Designing a minibinder against an Oscillibacter cyclophilin-like protein

This site asks a binder to satisfy the backbone hydrogen bonds of an exposed strand while fitting a surface on which greasy side chains sit close to both acids and bases. The target is a cyclophilin-like domain-containing protein from Oscillibacter, and the binder has 94 residues. All structures and binding effects described here are computed, and none has been measured.

Target sequence: MANTTVLVKFPGQALCYMKVPTDRIEEIYESIAGLQSTEVDIFSLYRGFYYIPMDKNRGRKKLPANMTAYLVDSAGEMGVVDITGVFVICKLPKGLLHPMADMTPEDTEQVIKLLQN

Starting binder: MRFTIDEVVVASEAGRSLTFPIAELNADSEIVEAYVVFPGERRRAETPEELKRLARRRPDRLVFKLRLRDGRRVTLRIMEDEDGPPRIRMRFER

In the starting model, the binder's last strand pairs with the target, its I88, M90 and F92 making backbone hydrogen bonds to target I42, V40 and T38, respectively. Binder R87 lies over target D41 and F43, while binder I31, L68 and V74 gather around L97 in a target loop. Each variant is made from, and compared with, the best design so far, called the parent sequence.

1. Substituting N to L at position 26, E to R at 82, R to K at 87 and M to L at 90 is predicted to strengthen binding. Binder K87 forms a salt bridge to target D41 that the arginine lacks. Binder L90 keeps the backbone bond to target V40 but loses methionine's contact with L96, and positions 26 and 82 have no steady partner before or after. The pose also shifts, bringing binder D81 against target F43 and R58. No single substitution can take the credit, and all are carried forward.

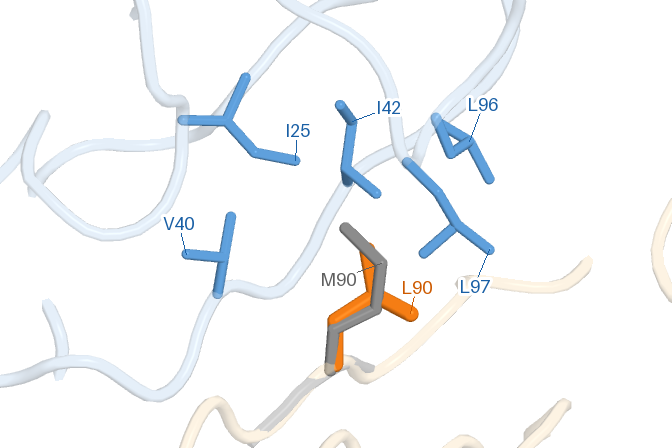
M to L at binder position 90, with the old side chain gray, the new one orange and target residues, including V40, I42 and L96, blue. These views use one predicted model apiece and draw its polar contacts as dashes; the text counts only contacts that most of the models share.

2. E to D at position 30, together with L to F at 90, is predicted to weaken binding. Binder D30 rests more closely on target H98, and the new ring reaches target I42 and L96. However, salt bridges from binder D70 to target R24 and binder R89 to target E39 disappear, perhaps outweighing the added packing. The parent sequence stays.

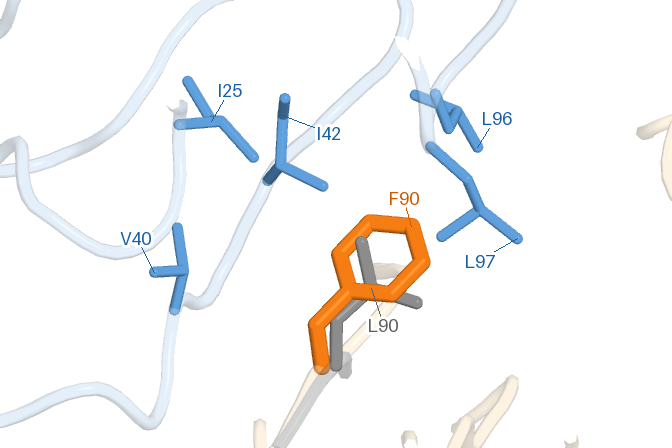
L to F at binder position 90, beside target V40, I42 and L96.

3. L to R at position 90 is predicted to weaken binding greatly, and is dropped. The variant cannot be placed reliably on the target, so there are no new contacts to read. A charge is probably hard to accommodate so near the nonpolar target residues I25, V40 and L96.

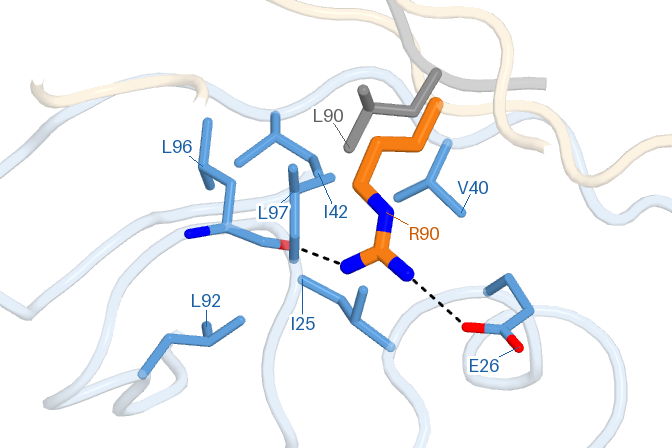
L to R at binder position 90, with target I25, E26, V40 and L96.

4. R to K at position 82 leaves predicted binding about the same. Both residues are positive, and neither holds a lasting target contact from this loop. Binder R72 stops leaning on target R24 at no evident cost, and the parent sequence keeps R82.

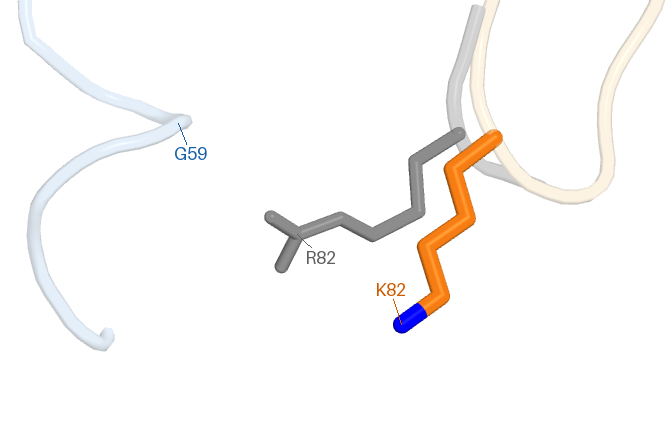
R to K at binder position 82, near target G59.

5. The pair P to W at position 86 and K to I at 87 is predicted to strengthen binding, and both enter the parent sequence. On the last strand, W86 only grazes target F43, as the proline does, while I87 still covers target D41 and F43 but gives up the salt bridge. Farther away, binder L25 gains contact with target Y50 and a backbone bond to L96, and the backbone of binder A27 bonds to target H98, although binder I31 and R72 release target L97. This reseating may explain the gain, but the variant does not separate the substitutions.

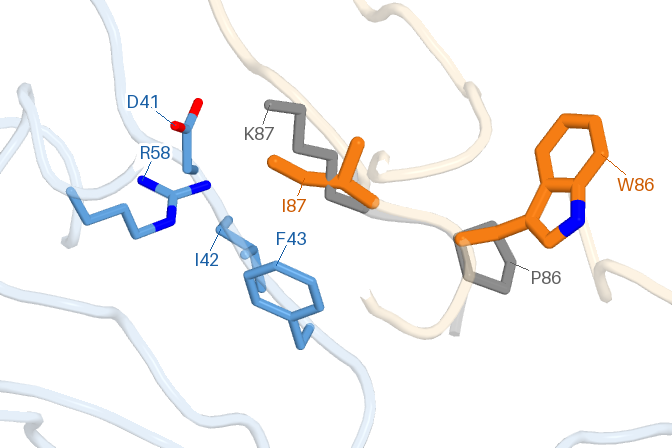
P to W at binder position 86 and K to I at 87, with target D41, F43 and R58.

6. F to I at position 92 is predicted to weaken binding. At the end of the last strand, isoleucine retains the backbone bond to target T38 and the contact with E26, but no longer meets target L97. The ring's longer reach seems to matter, and phenylalanine stays.

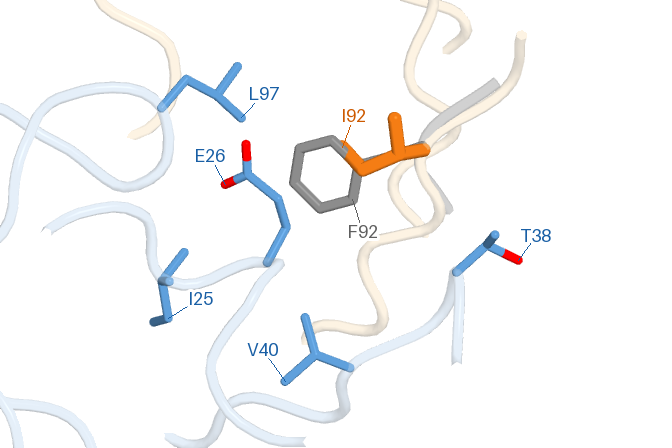
F to I at binder position 92, among target E26, T38 and L97.

7. With R to K at position 16, predicted binding is essentially unchanged. Either side chain makes a salt bridge from the binder's second strand to target E77, so the lysine appears to be an equivalent replacement. It is not carried forward.

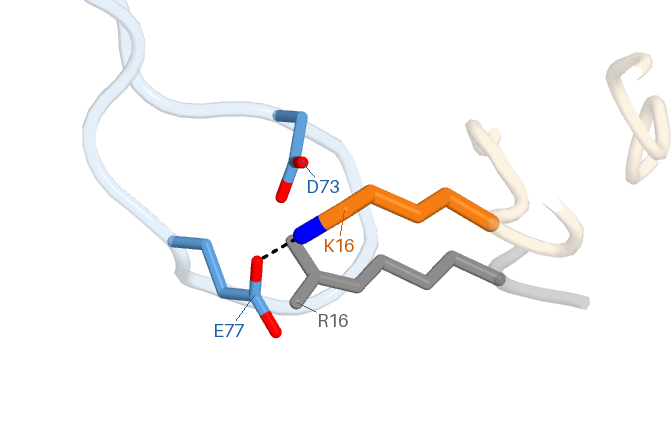
R to K at binder position 16, with target D73 and E77.

8. Changing F to H at position 20 is predicted to weaken binding, so F20 remains. The phenylalanine only brushes target S74, and histidine has no stable contact. Along the same strand, binder R16 loses its salt bridge to target E77 and binder T19 its backbone bond to target S74, suggesting that the nonpolar ring helps position the strand.

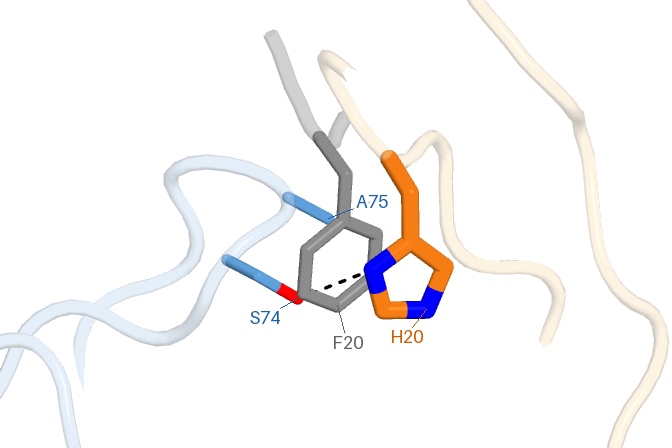
F to H at binder position 20, near target S74 and A75.

9. I to K at position 87 is predicted to strengthen binding and is adopted. Lysine restores the salt bridge to target D41 while still lying against F43, which apparently outweighs its closeness to the positive target R58. Binder R82 also bonds to the backbone of target G59, though binder R16 and T19 lose their links to the target. The sequence now differs from variant 1 only by W86, so the tryptophan seems to account for the gain in variant 5, despite the isoleucine that came with it.

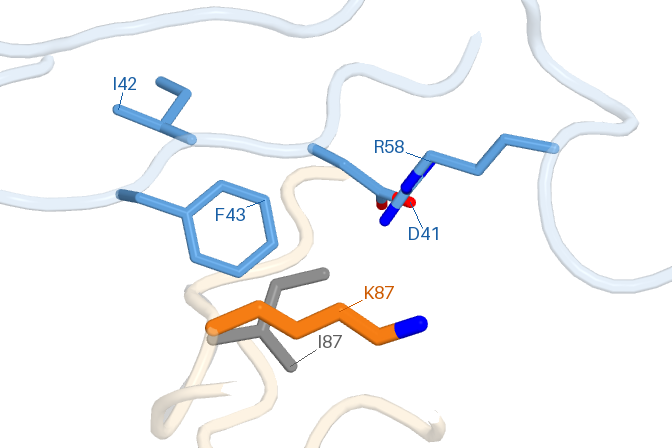
I to K at binder position 87, with target D41, F43 and R58.

10. P to D at position 21 makes no appreciable difference to predicted binding. The aspartate, on the second strand, skims target S74, where proline has no steady contact. Binder E7 and T19 gain hydrogen bonds around target D73 and S74, while binder D28 loses its bond to target H98. These changes may offset each other, and proline is retained.

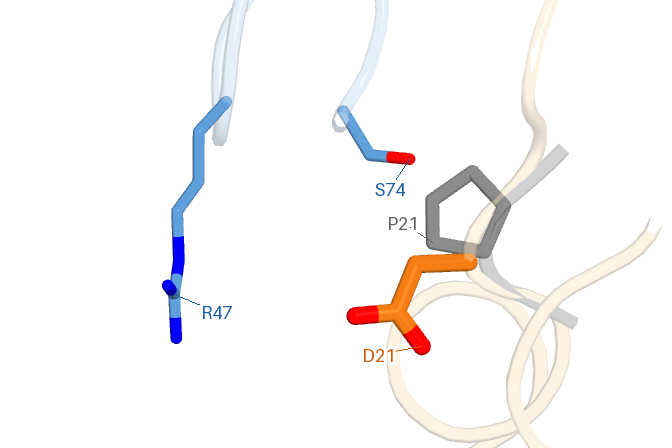
P to D at binder position 21, with target R47 and S74.

11. Combining D to T at position 28 with F to R at 92 is predicted to weaken binding, and neither is kept. In the binder loop, threonine loses the aspartate's hydrogen bond to target H98. Binder R92 finds a salt bridge to target E30 and a bond to the backbone of S37, but abandons target L97, and binder D81 parts from target R58. The new polar contacts apparently fail to repay these losses, though either substitution could be responsible.

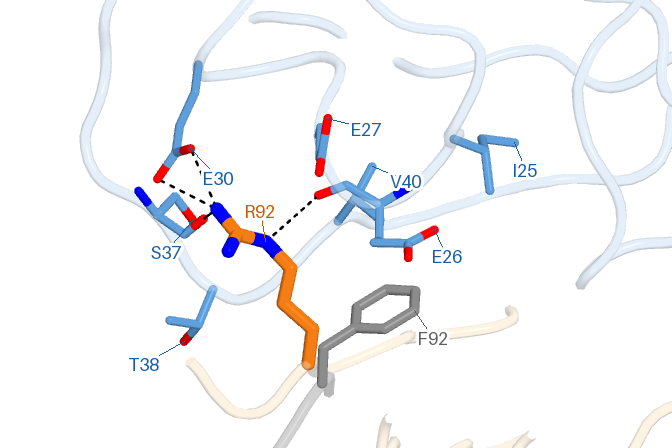
F to R at binder position 92, with target E26, E30, S37 and T38.

12. A variant carrying E to V at position 24, A to L at 27, D to V at 81 and K to F at 87 is predicted to weaken binding. Nonpolar side chains at 24, 81 and 87 remove salt bridges to target R47, R58 and D41, respectively, and position 27 loses its backbone bond to target H98. The binder shifts and gains contacts with target L97, but the lost charge pairing plausibly costs more. The individual effects are unresolved, and the parent sequence stands.

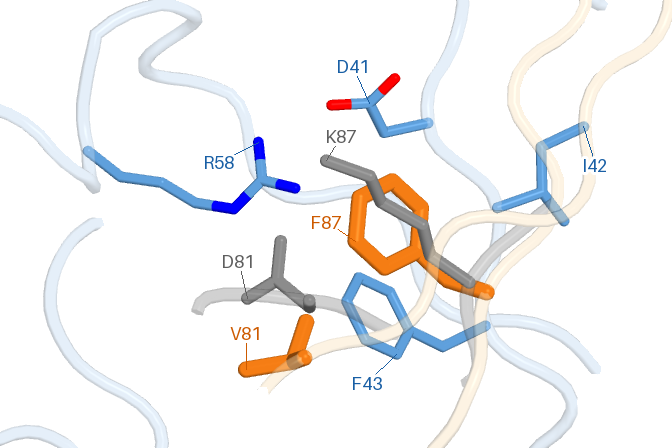
D to V at binder position 81 and K to F at 87, with target D41, F43 and R58.

13. S to V at position 29 is predicted to strengthen binding. Serine makes only glancing contact with target L97 from this binder loop, whereas valine settles against it, probably shielding more of the leucine from water. Binder T19 and P21 also engage target D73 and S74, although binder D28 loses its hydrogen bond to target H98. V29 joins the parent sequence.

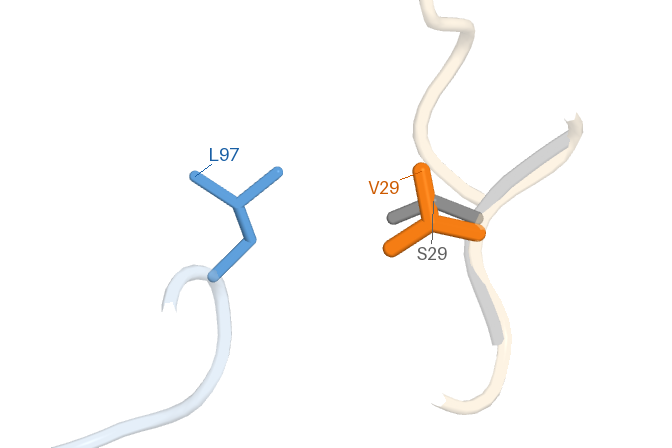
S to V at binder position 29, beside target L97.

14. K to H at position 87 is predicted to weaken binding. Histidine still lies on target D41 and F43 and even hydrogen-bonds to R58, but it is mostly neutral and makes no salt bridge to D41. As with isoleucine, the missing charge is the likely cost, and lysine stays.

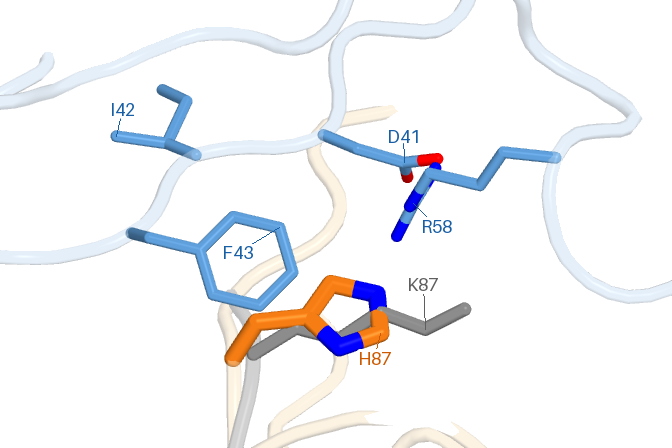
K to H at binder position 87, with target D41, F43 and R58.

15. Together, L to Y at position 25, L to I at 26, G to R at 84 and I to G at 88 are predicted to weaken binding sharply, and all are discarded. Helix positions 25 and 26 and strand position 84 keep much the same contacts. Binder G88 preserves the backbone bond to target I42, but has no side chain to set against I42 and L96. That loss is the leading suspect, along with glycine's poor strand propensity, although it is not tested alone.

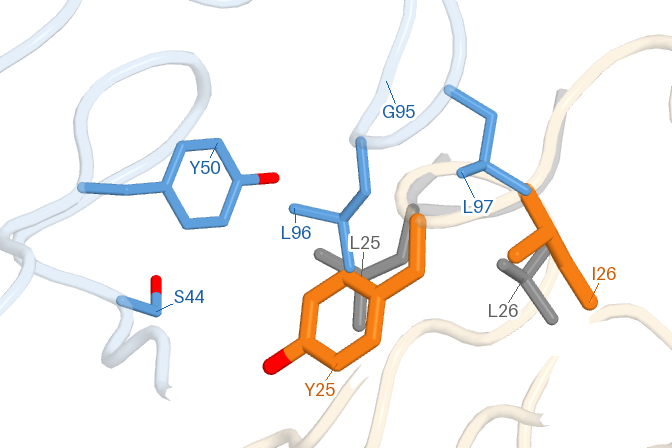
L to Y at binder position 25 and L to I at 26, with target Y50, L96 and L97.

16. L to K at position 90 is predicted to weaken binding severely, so leucine remains. Lysine keeps the backbone bond to target V40 and adds contact with target I25, a salt bridge to E26 and a bond to the backbone of L96. Meanwhile, binder T19, P21 and L25 lose contacts elsewhere. The local gains do not explain the result. Given the outcome with arginine, stripping water from a charge here probably costs more than its new partners return.

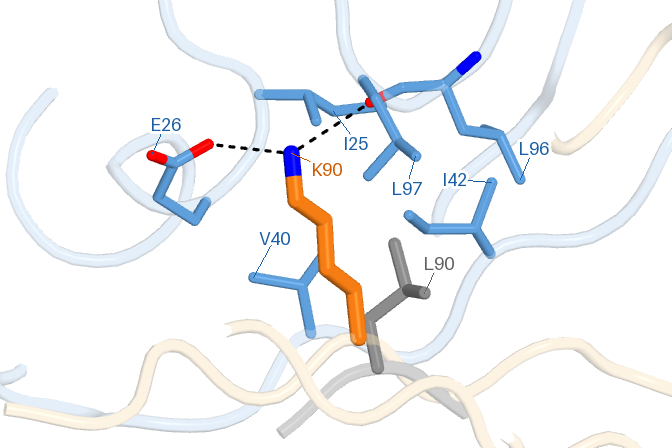
L to K at binder position 90, among target I25, E26, V40 and L96.

17. I to Y at position 88 with L to V at 90 is predicted to weaken binding by a wide margin. The parent residues pair with target I42 and V40, but the variant yields no trustworthy arrangement of the complex. Tyrosine may be too bulky, or valine too short, for this stretch of the interface. Neither is carried forward.

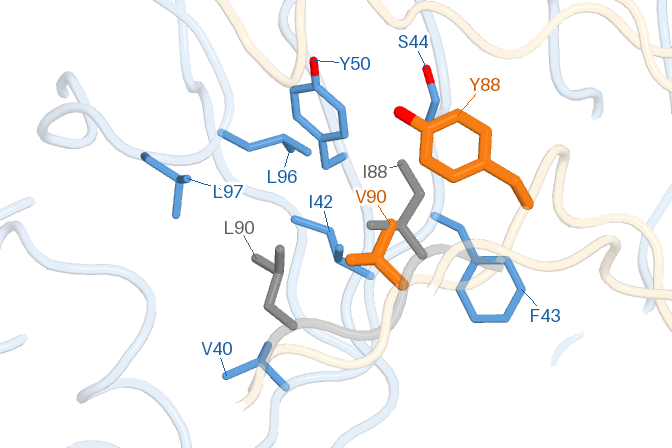
I to Y at binder position 88 and L to V at 90, laid onto the parent's pose, with target V40, I42, Y50 and L96.

18. L to M at position 68 leaves predicted binding roughly where it is. From the binder's fifth strand, either nonpolar side chain rests on target L97, and an added contact between binder F92 and target I25 brings no clear benefit. The parent sequence keeps leucine.

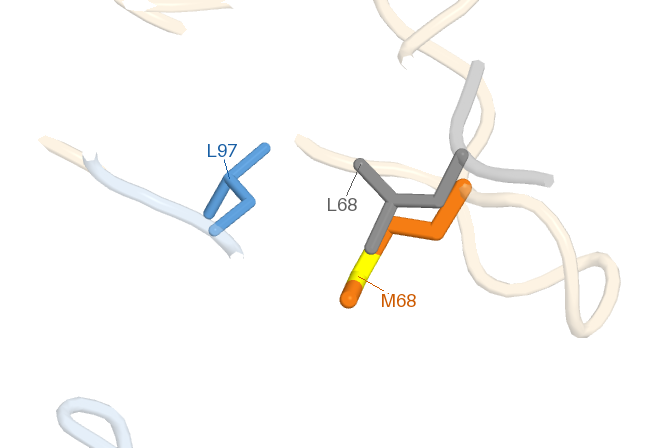
L to M at binder position 68, beside target L97.

The best design is variant 13, which is predicted to bind far more strongly than the start, with a confidently modelled interface. It carries N to L at position 26, S to V at 29, E to R at 82, P to W at 86, R to K at 87 and M to L at 90.

Final binder: MRFTIDEVVVASEAGRSLTFPIAELLADVEIVEAYVVFPGERRRAETPEELKRLARRRPDRLVFKLRLRDGRRVTLRIMEDRDGPWKIRLRFER

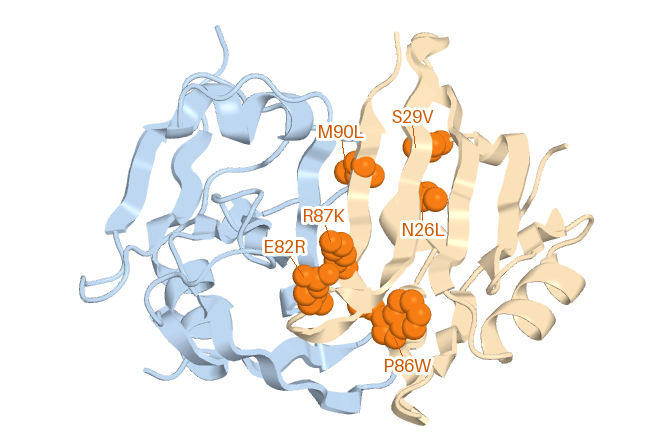
The final complex, with the target pale blue, the binder pale orange and side chains that differ from the start as orange spheres.

The predictions favor a binder strand that pairs with target T38, V40 and I42 and carries nonpolar side chains at alternating positions: isoleucine at 88 against target I42 and L96, leucine at 90, and phenylalanine at 92 reaching target L97. They also favor nonpolar cover for that target loop, supplied by binder L25 on L96 and by binder V29, L68 and V74 on L97, with methionine tolerated at 68.

On the strand's other face, the preference is for matched charges around target F43, with binder K87 paired to target D41 and binder D81 to target R58. Tryptophan at binder position 86 and phenylalanine at 20 are favored too, probably through indirect effects on the fit. The predictions argue against a neutral replacement for K87, a smaller side chain at 92 and, with less certainty, glycine or tyrosine at 88. Above all, they disfavor a positive charge at binder position 90, even one that finds a salt bridge.